# Mutating a nanobody against a DUF3108 protein

The target is a DUF3108 domain-containing protein from Hyphomicrobiales: MKKLIALTLLAAGLAGPVSAEPMNGKELSGFMSSNGKSMRFSAGSVASFSGGKVTMKHQGSAALTGTYSVSSKGVVTMKLSDGSQHAFRVEKEKKSGSYPYELTYTKGPYRGRSFTFK

The starting nanobody, numbered sequentially along its chain: QVQLVESGGGSVQAGGSLRLSCAASGSTISTYDMAWFRQAPGKGREGVAVIASGAYYADAVKGRFTISQDNAKNTLYLQMNSLKPEDTAMYYCAAAPKDYPFFSLFKPSSYAYWGQGTQVTVSS

All structures and binding effects here are predicted by computation rather than measured.

## p.Ser109Tyr

Problem: Binder Ser109, in CDR3, grazes target Ser61 and Leu64. What does a bulkier tyrosine do?

Solution: The mutation is predicted to be tolerated, and the starting design remains the incumbent. Tyrosine rests against target Leu64, a gain perhaps offset by the loss of binder Leu105's backbone hydrogen bond to target Asp82.

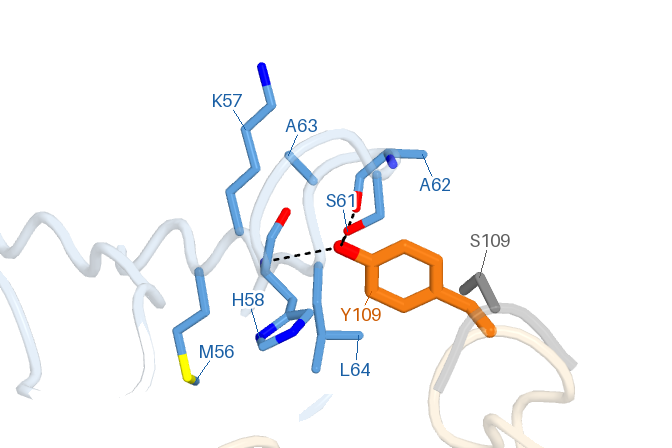
p.Ser109Tyr (old side chain gray, new orange) with target Ser61 and Leu64 (blue). Throughout, dashed lines are the polar contacts of just the one model drawn; the text follows the consensus of the predictions, so the two can differ.

## p.Phe103Pro/p.Leu105Pro

Problem: In CDR3, Phe103 touches target Tyr110, while Leu105 contacts target Pro109 and Asp82. What if both become proline?

Solution: The modelled interface improves greatly, making this candidate the incumbent. In a shifted pose, binder Pro103 meets target Tyr105, Tyr110 and Phe115, and binder Pro105 meets target Pro109 and Tyr110. The prolines may stiffen the loop while nestling against aromatic rings.

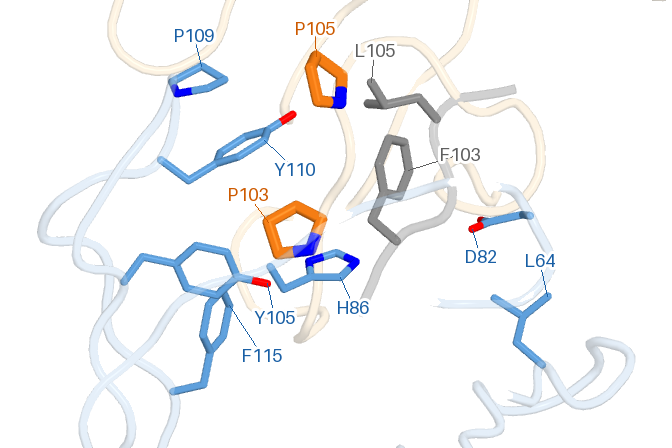
p.Phe103Pro/p.Leu105Pro with target Tyr105, Pro109, Tyr110 and Phe115.

## p.Phe102Gln

Problem: CDR3's Phe102 sits among target Phe41, Ala47, Met56, Met78, Phe88 and Leu103. How does glutamine fare?

Solution: It is predicted to be severely damaging, and no reliable pose emerges. A polar amide probably cannot replace the ring in this hydrophobic pocket.

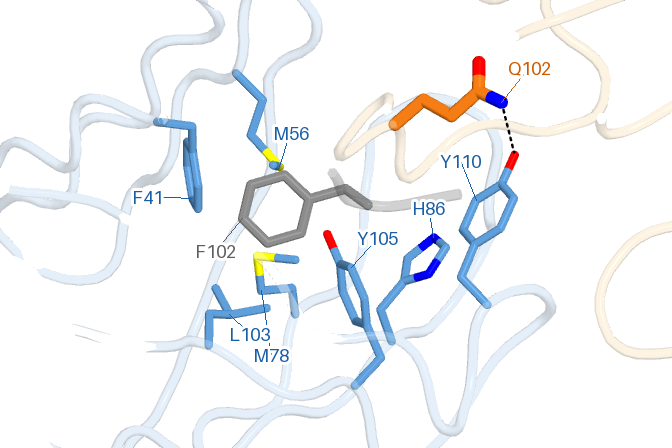
p.Phe102Gln with target Phe41, Met56, Met78 and Leu103.

## p.Lys98Glu/p.Pro103Phe

Problem: CDR3's Lys98 lies against target Arg113, also bonding to it through the backbone. Binder Pro103 touches target Tyr105, Tyr110 and Phe115. What follows from glutamate and phenylalanine, respectively?

Solution: The pair is predicted to be very harmful. The binder cannot be placed with confidence, although glutamate might seem to suit arginine. Neither mutation can be singled out from this candidate.

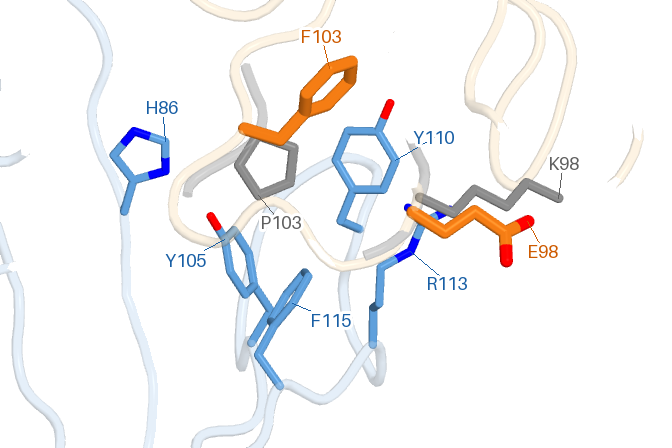
p.Lys98Glu/p.Pro103Phe with target Tyr110, Arg113 and Phe115.

## p.Asp33Leu/p.Ser104Gly

Problem: CDR1's Asp33 forms a salt bridge with target Arg113, and CDR3's Ser104 skims target Ser84, His86 and Tyr110. What do leucine and glycine do?

Solution: Together they are predicted to be highly damaging, leaving the pose uncertain. Leucine cannot form the salt bridge and glycine may loosen the loop; either could be responsible.

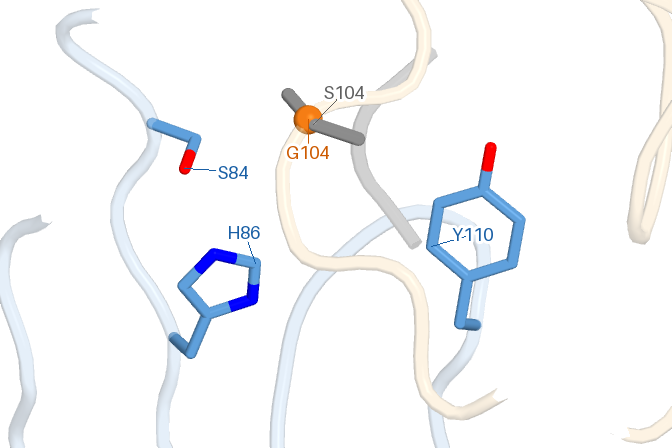
p.Ser104Gly, laid onto the earlier pose, with target Ser84, His86 and Tyr110.

## p.Pro105Arg

Problem: Binder Pro105 rests on target Pro109 and Tyr110. How does arginine compare?

Solution: The modelled interface deteriorates sharply. The pose moves, and arginine only brushes target Asp82 and Pro109. This patch seems to prefer a compact ring to a long, charged chain.

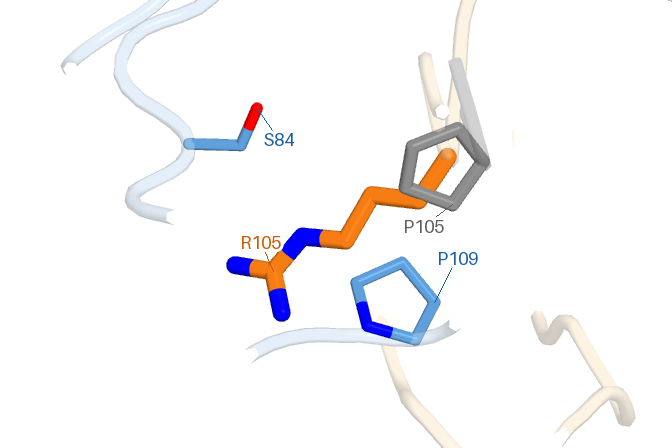
p.Pro105Arg, the old binder laid onto the new pose, with target Ser84 and Pro109.

## p.Pro101Val

Problem: CDR3's Pro101 contacts target Phe41, Ser45, His58 and Phe115. What happens with similarly sized valine?

Solution: Valine is predicted to be harmful. It keeps target Phe41 and Phe115 and reaches Met56, but binder Pro103 loses target Tyr105 and Phe115. Proline may therefore shape the loop for its neighbours.

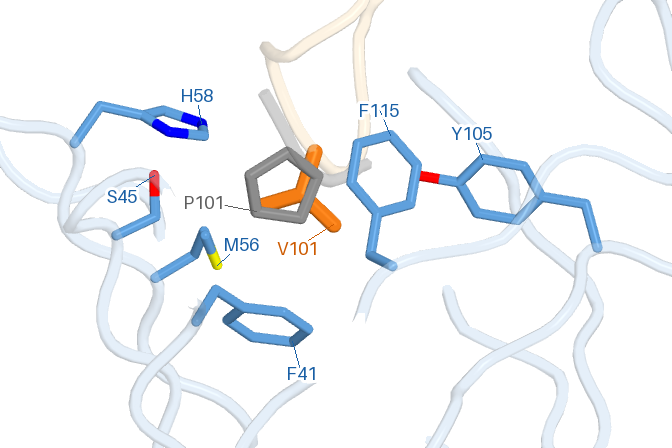
p.Pro101Val with target Phe41, Met56, His58 and Phe115.

## p.Tyr56Arg/p.Ser109Gly

Problem: CDR2's Tyr56 leans on target Pro109, and binder Ser109 now hydrogen-bonds to target Asp82. What if they become arginine and glycine?

Solution: This candidate is predicted to be very damaging. Arginine still touches target Pro109, but glycine gives up the Asp82 bond. The missing hydroxyl may matter, as may the missing aromatic ring.

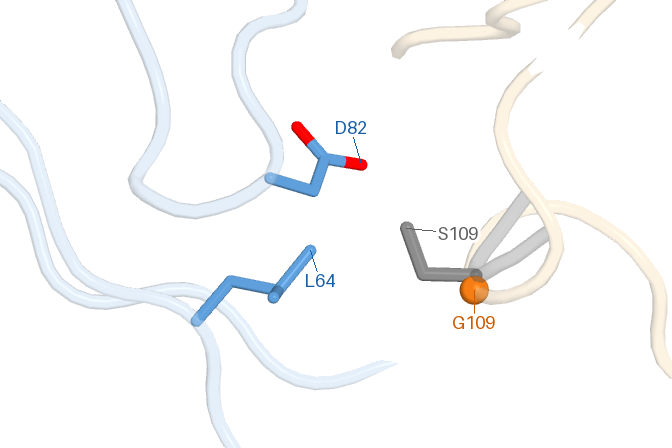
p.Ser109Gly with target Leu64 and Asp82.

## p.Pro103Phe

Problem: Binder Pro103 lies against target Tyr105, Tyr110 and Phe115. What does restoring phenylalanine alone do?

Solution: The modelled interface deteriorates markedly. Phenylalanine keeps only target Tyr110, and binder Ser53 loses its backbone-to-backbone bond with target Pro109. Proline here probably contributed to the earlier double mutation's gain.

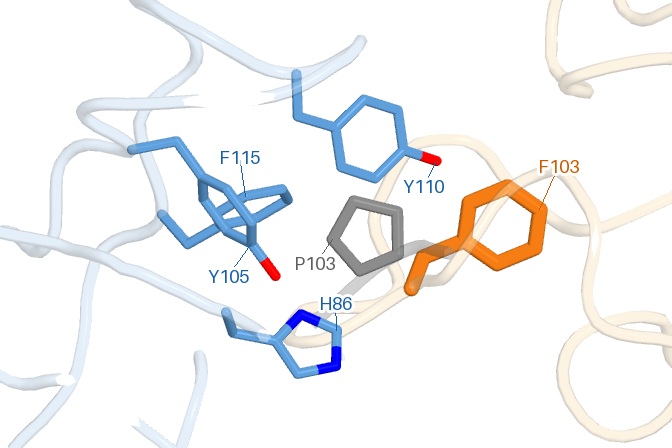
p.Pro103Phe with target Tyr105, Tyr110 and Phe115.

## p.Tyr100Arg

Problem: CDR3's Tyr100 touches target Ala43 and His58. How does arginine fare?

Solution: It is predicted to be advantageous and joins the incumbent. Arginine stays against target His58 and hydrogen-bonds to both it and target Ser61. A long hydrogen-bond donor plausibly suits this polar loop.

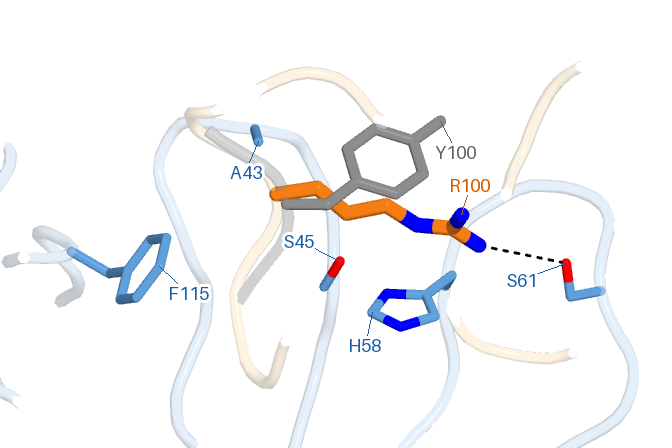
p.Tyr100Arg with target Ala43, His58 and Ser61.

## p.Pro103Phe with Arg100 present

Problem: In the new incumbent, Pro103 still meets target Tyr105, Tyr110 and Phe115. What does phenylalanine do in this setting?

Solution: Again it is predicted to be very harmful. The ring touches target His58 and Tyr110 but misses Tyr105 and Phe115, suggesting that fit matters more than size.

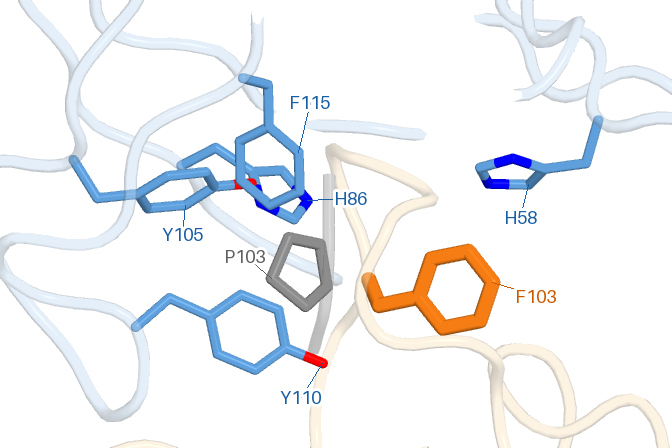
p.Pro103Phe with target His58, Tyr105, Tyr110 and Phe115.

## p.Asp99Lys

Problem: CDR3's Asp99 makes only glancing contact with target Ala43 and Phe115. What does reversing its charge do?

Solution: The modelled interface deteriorates greatly. Lysine's contacts are equally faint, but the pose shifts, pulling binder Pro103 off target Tyr105 and Phe115. Binder Lys98 ends up near the like charge of target Arg113, so extra positive charge may be unwelcome here.

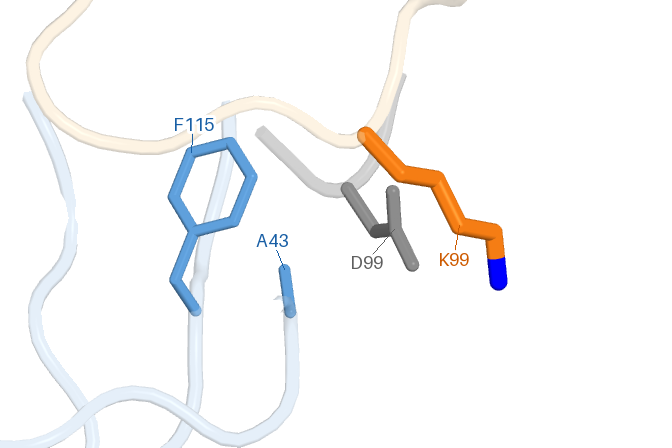
p.Asp99Lys with target Ala43 and Phe115.

## p.Pro103Met/p.Pro105Leu

Problem: Both binder prolines touch target Tyr110, with Pro103 also reaching target Tyr105 and Phe115. How do methionine and leucine compare?

Solution: The exchange is predicted to be damaging. In an altered pose, leucine meets target Pro109 and Tyr110, while methionine trades the aromatic packing for a backbone bond to target Tyr110. Hydrophobicity alone seems insufficient.

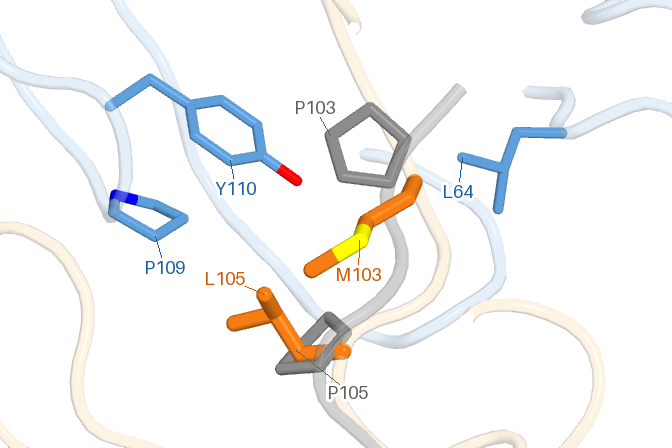
p.Pro103Met/p.Pro105Leu, the old binder laid onto the new pose, with target Pro109 and Tyr110.

## p.Phe102Tyr/p.Pro105Leu

Problem: Binder Phe102 occupies the hydrophobic pocket, and binder Pro105 touches target Tyr110. What do tyrosine and leucine bring?

Solution: The combination is predicted to be strongly harmful. The pose changes, with tyrosine beside target Met56, Lys57, His58 and Leu64, and leucine on target Pro109. The pocket may reject the hydroxyl, though leucine could share the blame.

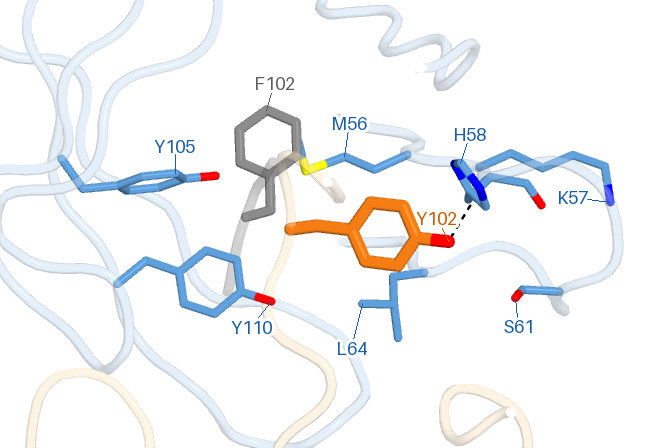
p.Phe102Tyr with target Met56, Lys57, His58 and Leu64.

## p.Tyr56Val/p.Pro101Lys

Problem: Binder Tyr56 contacts target Pro109, and binder Pro101 contacts target Phe41, Ser45 and Phe115. What if they become valine and lysine?

Solution: This is predicted to be severely damaging, with no dependable pose. A charge between aromatic rings is a likely cause, but valine's effect is not separated.

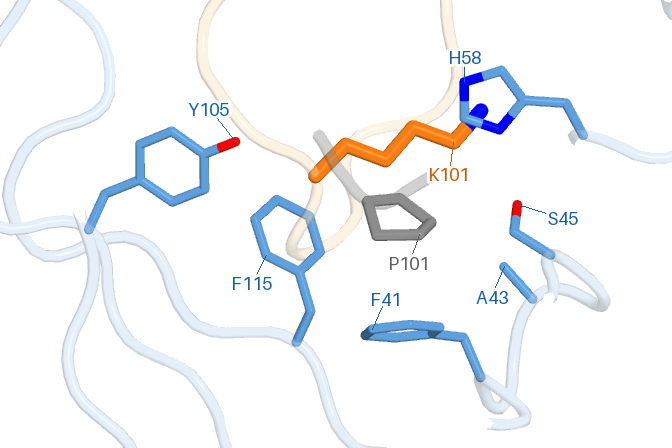
p.Pro101Lys, laid onto the earlier pose, with target Phe41, Ser45 and Phe115.

## p.Tyr56His/p.Lys98Gly

Problem: Binder Tyr56 and Lys98 lie against target Pro109 and Arg113, respectively. How do histidine and glycine fare?

Solution: The modelled interface deteriorates substantially. Histidine touches target Gly108 and Pro109, while glycine scarcely reaches target Arg113. Lost lysine packing or a looser CDR3 could explain this, although histidine may contribute.

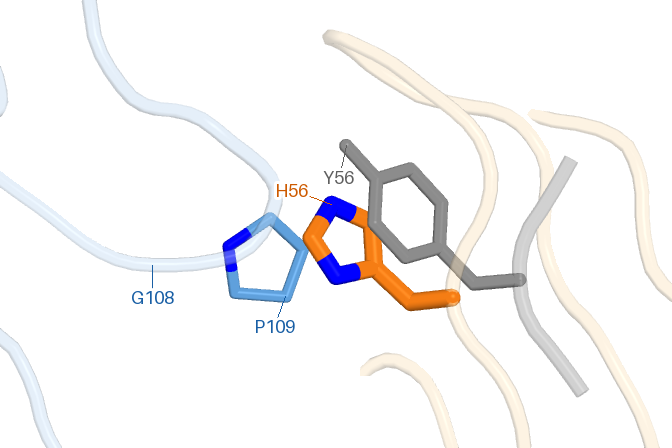
p.Tyr56His with target Gly108 and Pro109.

## p.Ala52Ile

Problem: CDR2's Ala52 touches target Pro109 and Tyr110. What does the larger isoleucine do?

Solution: It is predicted to be helpful and is carried forward. Isoleucine keeps the same partners, while binder Ser53 and Arg100 each lose a hydrogen bond. The contacts do not explain the gain; fuller nonpolar packing is one possibility.

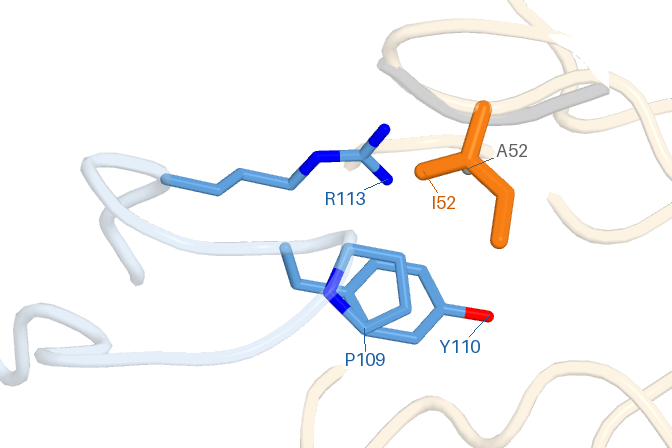
p.Ala52Ile with target Pro109, Tyr110 and Arg113.

## p.Ala52Ile/p.Tyr100Arg/p.Phe103Pro/p.Leu105Pro

The best design carries these four mutations, and its confidently modelled interface improves greatly on the start: QVQLVESGGGSVQAGGSLRLSCAASGSTISTYDMAWFRQAPGKGREGVAVIISGAYYADAVKGRFTISQDNAKNTLYLQMNSLKPEDTAMYYCAAAPKDRPFPSPFKPSSYAYWGQGTQVTVSS

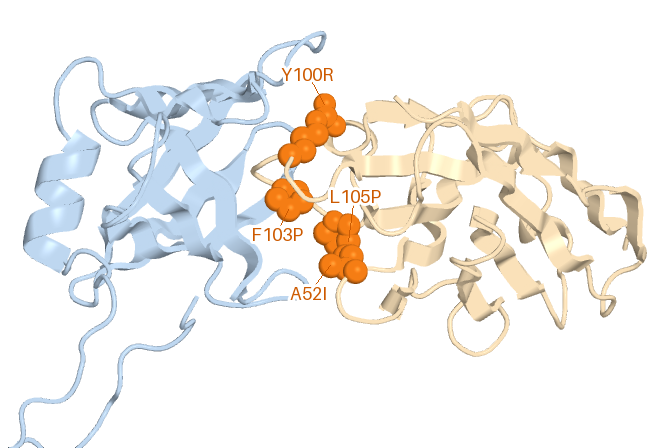
The final complex, target pale blue and binder pale orange, with the mutated side chains as orange spheres.

The predictions favor a nonpolar CDR3 core: Phe102 in the target's hydrophobic pocket, with prolines at 101, 103 and 105 against the target's aromatic rings. In CDR2, they favor isoleucine over alanine at 52, beside target Pro109 and Tyr110. At the polar edge, they prefer binder Arg100 to tyrosine near target His58.

The best model also keeps binder Asp33 and Lys98 at target Arg113, binder Tyr56 at target Pro109, and binder Lys107 and Ser109 bonded to target Asp82, though their individual contributions are unresolved.

The predictions disfavor polar groups at binder position 102, lysine at 99, and replacement of the three prolines, even by the hydrophobic residues tried.